# Reading a nanobody interface with CutA, one replacement at a time

The target, the bacterial divalent-cation tolerance protein CutA: MSNNTDQLVEEGVLLVLVTCPMDQSEGIASSLLESKLAVCINIIPRVKSFYRWQGKVQQDNESLMLIKCSSDNYRALEESILDMHPYELPEIITVSVSGGLSDYLNWVLHPDKNKSE

The starting binder, a nanobody of 126 residues: AVQLQASGGGFVQPGGSLRLSCAASGFTVSDYSMGWFRQAPGKEREFVSAIFRIRDRTYYADSVKGRFTISRDNSKNTVYLQMNSLRAEDTATYYCARRNSNPRLGRTKPENVDVWGQGTQVTVSS

Computed backbone of the complex, before any changes:
């Protein structure tokens, strides 16, 4: 029996967007997964980043990390990224997941269901 | 004029402690990320520690983690490096640094420093 909300409530799952130098994204991703602060991470390499600094447009090639985590983990996740990230002010922004495949979203919320951890 | 005046160096036996001070003038230390570098004779200047403007987060070279502590006192416009459990390999000239404020620059590179202080000598010998 399904209810009218097969989608997960968005306050439970976050999509966290982080950019970083390409040679450091895999190390950060591995550490977040090992510490169980995130559940699934995609890495999009070779993202062109444009930004203004001191009146000039700067360009970099970076990786974009798409990190899925529970909202309950977010603060600890943010602190862990700040400890590892090479930038002084890393780009860390979040999007609430408004819905999706319910089994996938439930996995993000409870990734070790039936395990003692 | 923007200036950094480092002091507090000296001679110390292994296992001893020193506290370096870096007094800033011409700018407010809390508006910038600050750091310490060191240079031994015949070697390149290497990163020691930084305290970032954002949340006062601190970072350390692996060789000094657990022994050195960077801090700042905004009322005195001063940055400190508390150095404990000193070893012979810590012997170097220590330089206070104001970091470039570009938030996308890496934390450890000397090229990312925009103001260097005068060095202060630390010598660790029995």
């Amino acid at each position: 029996m399904s209810n009218n909300t097969d989608q997960l409530v968005e306050e439970g799952v976050l999509l966290v967007l982080v950019t970083c130098p390409m040679d450091q994204s895999e190390g950060i991703a591995s550490s977040l997964l090992e510490s169980k602060l995130a559940v699934c991470i995609n890495i999009i390499p070779r993202v062109k980043s444009f930004y203004r600094w001191q009146g000039k447009v700067q360009q970099d090639n970076e990786s974009l990390m798409l990190i899925k985590c529970s909202s309950d983990n977010y603060r600890a996740l943010e602190e862990s990224i700040l400890d590892m990230h090479p930038y002084e002010l890393p780009e860390i922004i979040t999007v609430s997941v408004s819905g999706g495949l319910s089994d996938y979203l439930n996995w993000v919320l409870h990734p070790d269901k039936n395990k003692s951890e | 004029a923007v200036q950094l005046q480092a002091s507090g160096g000296g001679f110390v036996q292994p296992g001893g402690s020193l506290r370096l001070s870096c007094a800033a003038s011409g700018f407010t230390v809390s508006d910038y990320s600050m750091g310490w570098f060191r240079q031994a004779p015949g070697k390149e200047r290497e990163f020691v520690s930084a305290i970032f403007r954002i949340r006062d987060r601190t970072y350390y070279a692996d060789s000094v983690k657990g022994r050195f502590t960077i801090s700042r006192d905004n009322s005195k416009n001063t940055v400190y490096l508390q150095m404990n459990s000193l070893r012979a390999e810590d012997t170097a000239t220590y330089y206070c640094a104001r970091r470039n404020s570009n938030p996308r620059l890496g934390r450890t590179k000397p090229e990312n420093v925009d103001v260097w202080g005068q060095g202060t000598q630390v010598t660790v010998s029995s």

Numbering runs sequentially along each chain and follows no antibody scheme. The site on CutA centres on a loop, His85 to Glu91, which follows a helix carrying Leu82, Asp83 and Met84. Nearby strands present Tyr51, Trp53 and Glu62. The starting nanobody meets the helix and loop with CDR2, and the loop and strands with CDR3, while CDR1 reaches target Glu88.

Every structure here is a computer model, and every effect on binding is predicted from those models rather than measured. Each mutant is made from the current lead, the best design up to that point, and compared with it.

## Arg107 to Val

Q: Would you keep the mutant with Arg107 to Val, in CDR3, or drop it?

A: Keep it; predicted binding improves greatly, and it becomes the current lead. Arginine hydrogen-bonds to the backbone of target His85. Valine instead rests against target Pro86 and forms a main-chain hydrogen bond with it. Binder Phe52 also gains contact with that proline, and binder Arg57 now bonds to the backbone of target His85 and Tyr87. A compact, nonpolar side chain may let both CDRs settle closer to the loop.

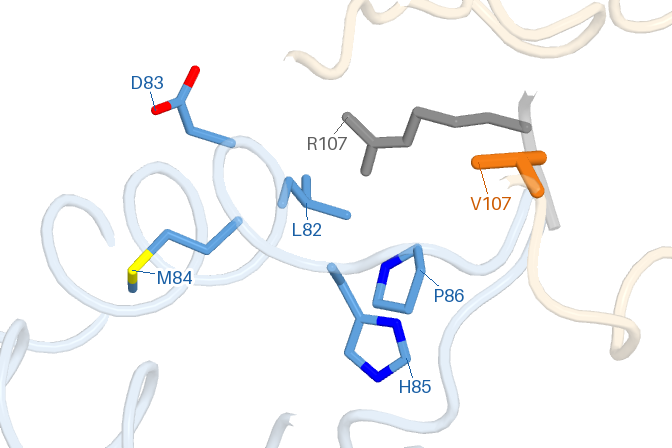
Arg107 to Val, with the old side chain gray, the new one orange, and target residues Leu82 to Pro86 blue. Throughout, dashed lines are the polar contacts of just the one model drawn; the description keeps to bonds found in a majority of the models.

## Phe52 to Asn

Q: What does Phe52 to Asn, in CDR2, do to predicted affinity?

A: It reduces it, so Phe52 stays. The ring lies across target Pro86, Tyr87 and Glu88. Asparagine reaches only Glu88, though it adds a hydrogen bond to that residue's backbone. Binder Arg57 also trades its bonds to the target backbone for salt bridges. Apparently these polar gains cannot repay the losses.

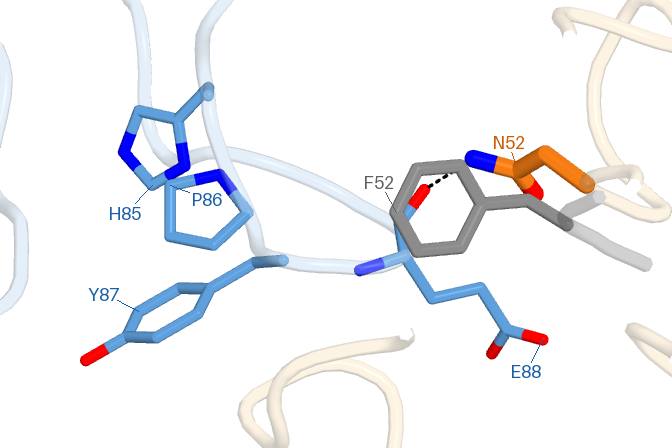
Phe52 to Asn, beside target His85, Pro86, Tyr87 and Glu88.

## Phe52 to Arg

Q: We need a binder at least as good as the current lead. Does Phe52 to Arg clear that bar?

A: No, it is predicted to fall short. Arginine bonds to the backbone of target Leu82, His85 and Tyr87, but loses the ring's contact with Pro86, and binder Arg57 loses its bond to Leu82. The arginines may be competing for one spot. Both replacements suggest that position 52 serves best as a broad nonpolar surface.

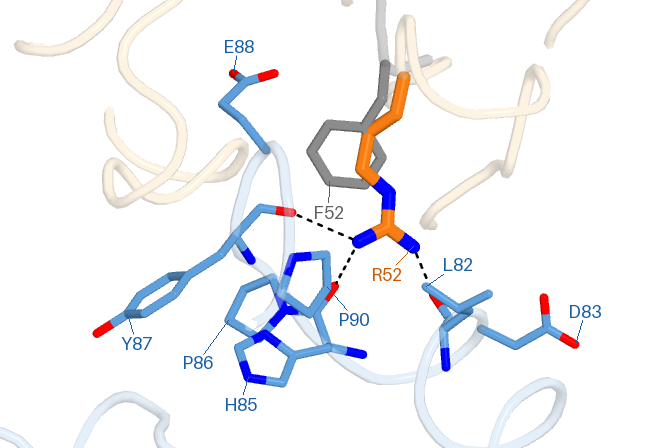
Phe52 to Arg, with target residues including Leu82, His85, Tyr87 and Glu88.

## Tyr59 to Thr

Q: Is the mutant with Tyr59 to Thr, in CDR2, expected to bind less or more avidly than the current lead?

A: Less avidly, and it is set aside. Tyrosine covers target Met84, His85 and Pro86 and hydrogen-bonds to the Met84 backbone. Threonine offers only a bond to the backbone of target Asp83, and is probably too short to cover the patch.

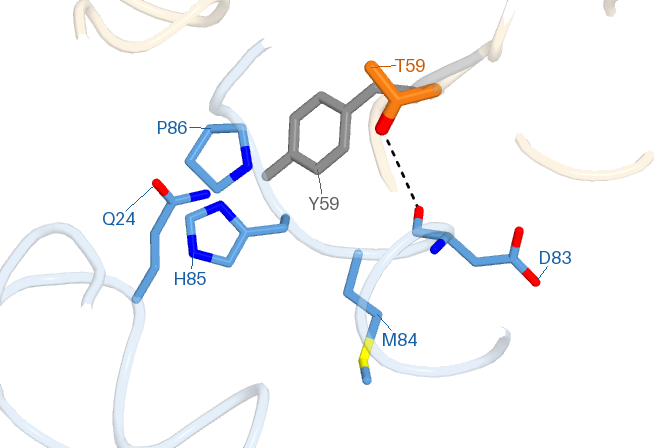
Tyr59 to Thr, near target Asp83, Met84, His85 and Pro86.

## Asn102 to Arg

Q: Would you keep Asn102 to Arg, in CDR3, or drop it?

A: Either way; predicted binding hardly shifts, and Asn102 stays. Both residues hydrogen-bond to target Tyr51 and touch Trp53. Arginine adds a bond to target Gln58 and a salt bridge to Asp60, but binder Pro103 loses its main-chain bonds with target Glu88 and Leu89. The gains and losses plausibly cancel.

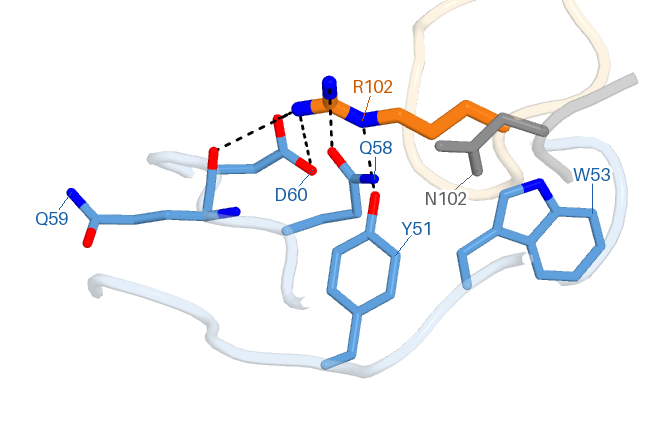
Asn102 to Arg, with target Tyr51, Trp53, Gln58 and Asp60.

## Ser101 to Val

Q: A basic question: what does Ser101 to Val, in CDR3, do to affinity?

A: It lowers the computed affinity, so serine remains. Serine only grazes target Trp53, Gln54 and Glu88, whereas valine sits against Trp53. That looks like a gain, and the contacts do not explain the result.

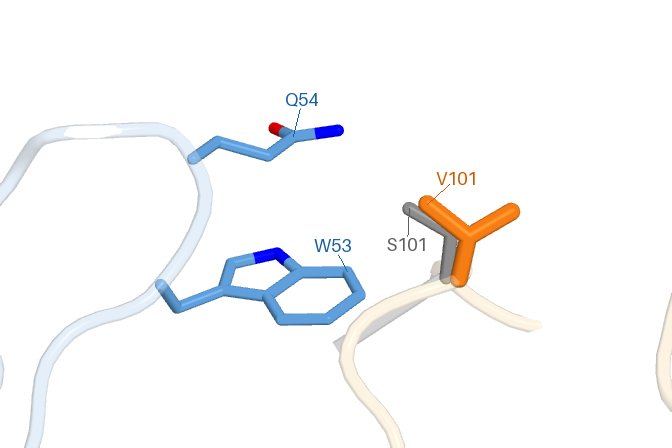
Ser101 to Val, beside target Trp53 and Gln54.

## Asn102 to Tyr

Q: Does Asn102 to Tyr give a binder at least as good as the current lead?

A: No, it falls short in the prediction. Tyrosine still touches target Trp53 but gives up the hydrogen bond to Tyr51, which asparagine and arginine both make. Binder Pro103 also loses contacts with target Glu88 and Leu89. New bonds from binder Ile54 and Arg104 seem not to compensate.

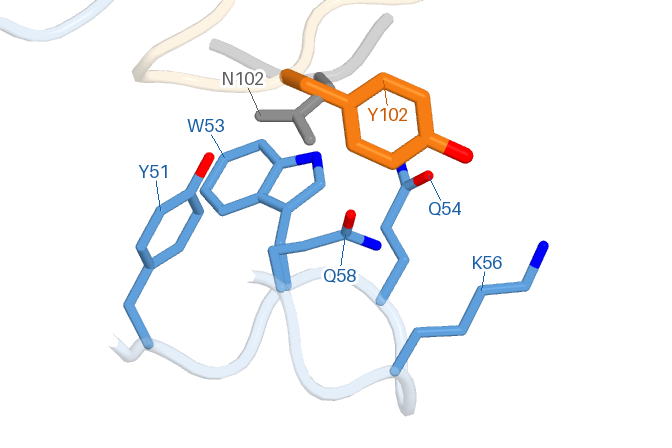
Asn102 to Tyr, with target residues including Tyr51, Trp53 and Gln58.

## Tyr59 to Leu

Q: Can you tell me whether Tyr59 to Leu makes the nanobody bind less or more avidly?

A: More avidly, as modelled, and this mutant becomes the current lead. Leucine loses the hydrogen bond to target Met84 but still covers Met84, His85 and Pro86, while binder Asn102 gains packing against target Tyr51. Set beside threonine, this suggests that nonpolar coverage matters more here than a hydrogen bond.

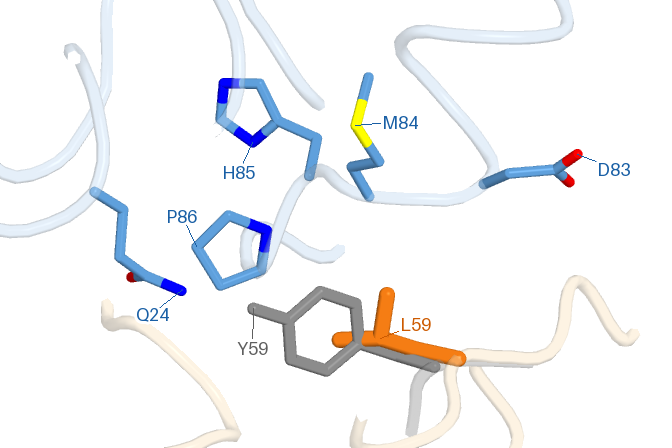
Tyr59 to Leu, next to target Met84, His85 and Pro86.

## Arg104 to Ala

Q: Should we keep or drop Arg104 to Ala, in CDR3?

A: Drop it; predicted binding suffers. Arginine leans on target Tyr51 and forms salt bridges with Glu62 and Glu91. Alanine retains the Tyr51 contact, so the likely cost is leaving those acidic groups without a positive partner.

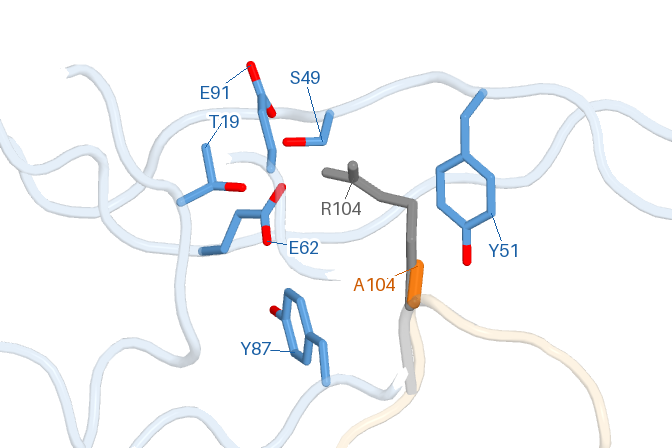
Arg104 to Ala, with target residues including Tyr51, Glu62 and Glu91.

## Leu59 to Trp

Q: What happens to affinity with Leu59 to Trp?

A: It is predicted to fall sharply, and Leu59 stays. Tryptophan touches target Met84 and Pro86, as leucine does, exchanges His85 for Gln24, and bonds to the Met84 backbone. These contacts alone do not explain so large a drop; the ring system may be too bulky to fit comfortably.

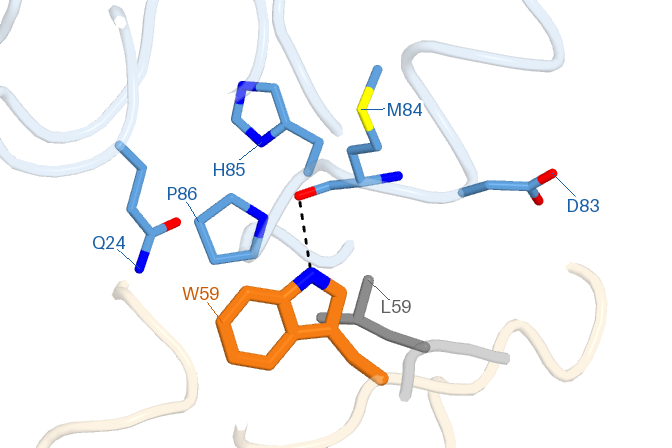
Leu59 to Trp, beside target Gln24, Met84, His85 and Pro86.

## Ser33 to Ile

Q: With the current lead as our bar, does Ser33 to Ile, in CDR1, reach it?

A: Yes, predicted binding is about level, though the replacement is not carried forward. A hydrogen bond to target Glu88 gives way to packing against the same residue, and other contacts are both gained and lost. Either kind of contact seems acceptable here.

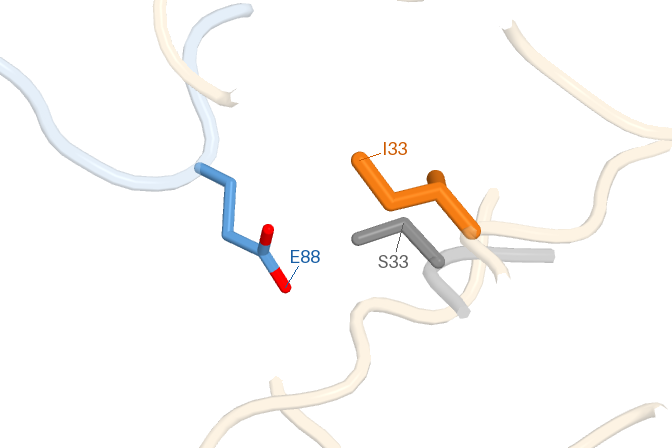
Ser33 to Ile, beside target Glu88.

## Arg57 to Leu

Q: Does the mutant with Arg57 to Leu, in CDR2, bind less or more avidly than the current lead?

A: Less avidly, by prediction, so arginine is retained. Both side chains touch target Leu82, but arginine also hydrogen-bonds to the backbone of Leu82, His85 and Tyr87. Leucine's side chain has no donor for backbone carbonyls, which probably accounts for the decline.

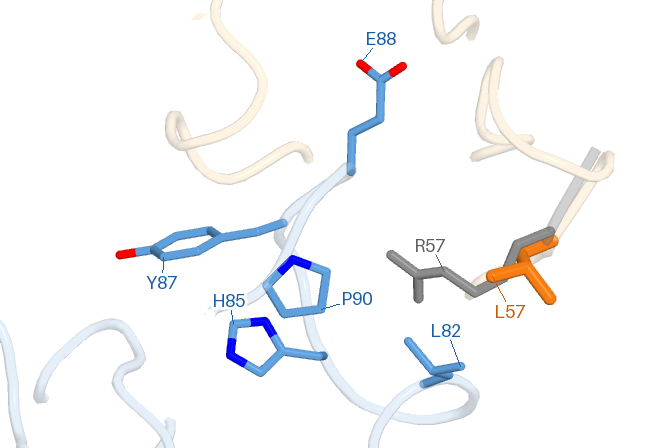
Arg57 to Leu, with target residues including Leu82, His85 and Tyr87.

## Arg57 to Lys

Q: And Arg57 to Lys: keep it or drop it?

A: Drop it; modelled binding weakens. Lysine forms salt bridges with target Glu79 and Asp83 in place of arginine's bonds to the backbone. Positive charge alone appears insufficient, and a replacement that looks conservative can do quite a different job.

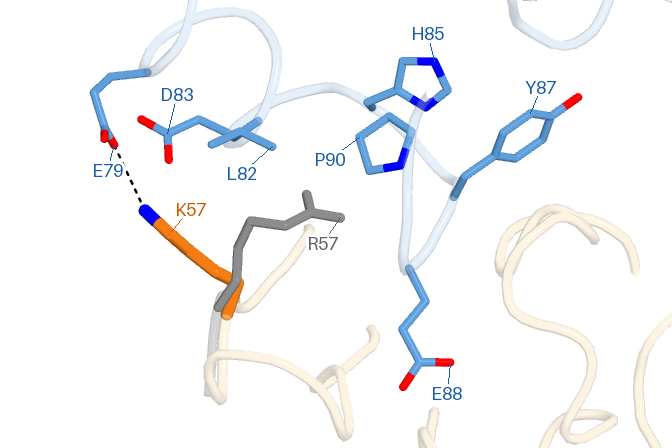
Arg57 to Lys, with target residues including Glu79, Leu82, Asp83 and His85.

## Arg104 to Pro

Q: What does Arg104 to Pro do to affinity for the target?

A: It greatly reduces predicted affinity, and Arg104 stays. The salt bridges to target Glu62 and Glu91 vanish, and proline meets Trp53 instead of Tyr51. The whole nanobody shifts, separating its Asn102 from target Tyr51 and its Phe52 from target Pro86. Proline's constrained backbone may reshape CDR3, a cost beyond the lost charge that it shares with alanine.

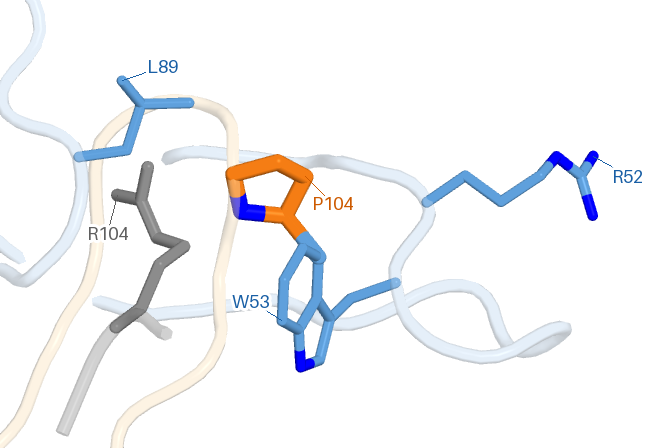
Arg104 to Pro, with the old binder laid onto the new pose, near target Arg52, Trp53 and Leu89.

## Gly106 to Asn

Q: We need to equal the current lead at least. Does Gly106 to Asn, in CDR3, manage that?

A: Yes, it is predicted to surpass it, and becomes the current lead. Glycine only brushes target Pro86 and Tyr87. Asparagine nestles against target Pro21 and Pro86 and hydrogen-bonds to Gln24. It seems to fill unused space without costing contacts elsewhere.

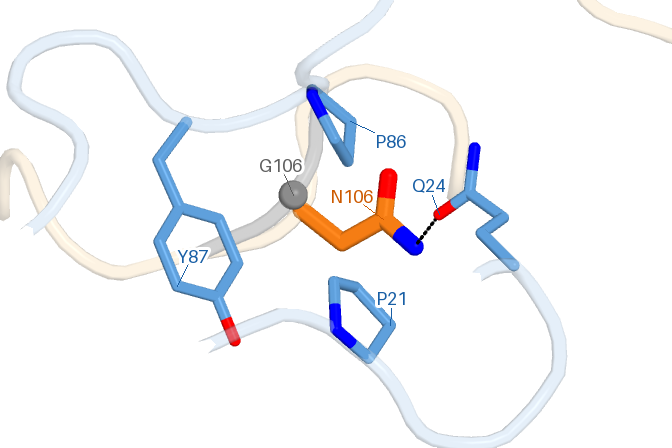
Gly106 to Asn, with target Pro21, Gln24, Pro86 and Tyr87.

## Arg57 to Asn

Q: Would you expect Arg57 to Asn to make binding less or more avid?

A: Predicted binding is about equally avid, and the current lead keeps Arg57. Asparagine preserves the hydrogen bond to the backbone of target Leu82, though not those to His85 and Tyr87. Leucine and lysine, tried in an earlier lead, both lack the Leu82 bond, so it may be the one that matters most.

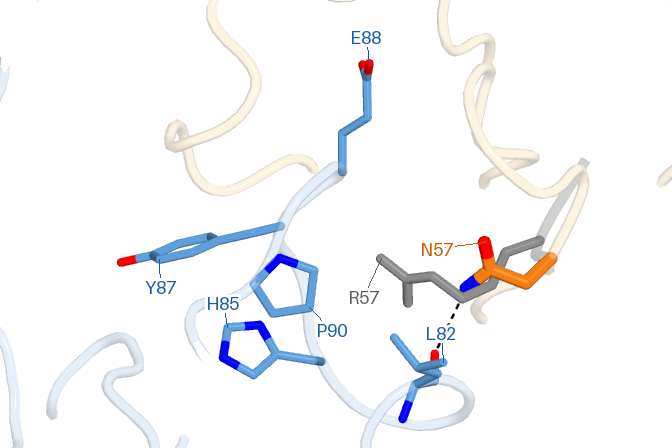
Arg57 to Asn, near target Leu82, His85 and Tyr87.

## Thr58 to Ser

Q: Is Thr58 to Ser, in CDR2, one to keep or to drop?

A: Either would do; computed binding is about unchanged, and Thr58 remains. Both residues scarcely reach target Asp83, so threonine's extra methyl group probably contributes little to the interface.

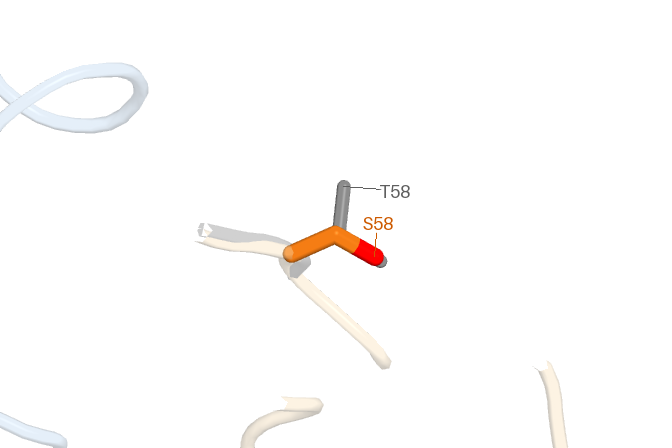
Thr58 to Ser, with no target residue close enough to be drawn.

## Ser101 to Phe

Q: How does affinity respond to Ser101 to Phe?

A: It drops in the prediction, so Ser101 stays. Where serine skims target Trp53 and Gln54, phenylalanine presses against Trp53 and Glu88. Binder Arg53 and Ile54 gain backbone hydrogen bonds to that glutamate, but Arg53 loses its salt bridge to it. Since valine also fares worse, extra nonpolar bulk here may disturb the surrounding fit.

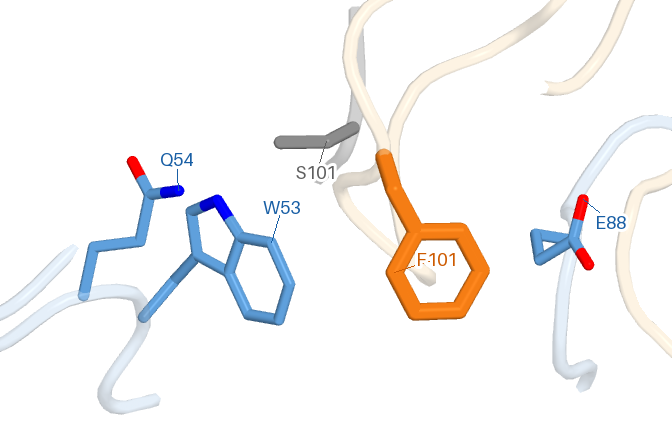
Ser101 to Phe, beside target Trp53, Gln54 and Glu88.

## What CutA wants from a binder

The best design of the series carries Arg107 to Val, Tyr59 to Leu and Gly106 to Asn. It is predicted to bind far better than the start, and its interface is modelled with confidence.

Its sequence: AVQLQASGGGFVQPGGSLRLSCAASGFTVSDYSMGWFRQAPGKEREFVSAIFRIRDRTLYADSVKGRFTISRDNSKNTVYLQMNSLRAEDTATYYCARRNSNPRLNVTKPENVDVWGQGTQVTVSS

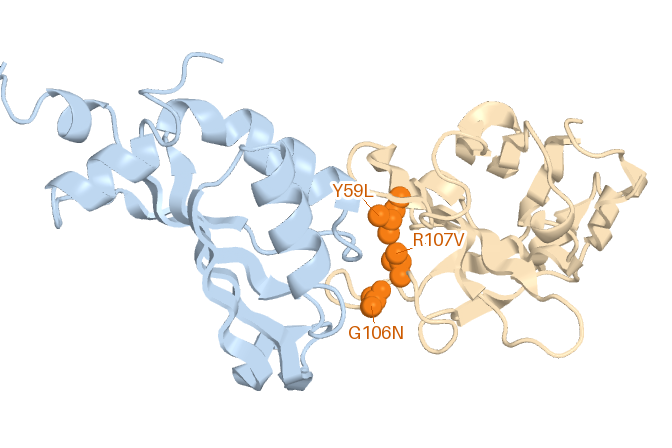
The whole final complex, with the target pale blue, the binder pale orange, and side chains that differ from the start as orange spheres.

The predictions favor a close, largely nonpolar fit around target Pro86. On the binder, that means an aromatic ring at 52, a medium-sized aliphatic side chain at 59 and a compact valine at 107. Asparagine at 106 extends this patch toward target Pro21 and Gln24.

They also favor well-placed polar groups: a donor at binder position 57 that reaches the backbone of target Leu82, a hydrogen-bonding partner at 102 for target Tyr51, and arginine at 104 for target Glu62 and Glu91. Arginine or asparagine serves at both 57 and 102. Binder Pro103 pairs with the main chain of target Glu88 and Leu89, though no mutant tests it directly, and positions 33 and 58 tolerate the replacements tried.

They disfavor, on the binder, nonpolar bulk at 101, polar replacements for the ring at 52, a very short or very large side chain at 59, leucine or lysine at 57, tyrosine at 102, and the loss of Arg104, especially to proline. Across these models, an added contact is best judged together with whatever it displaces.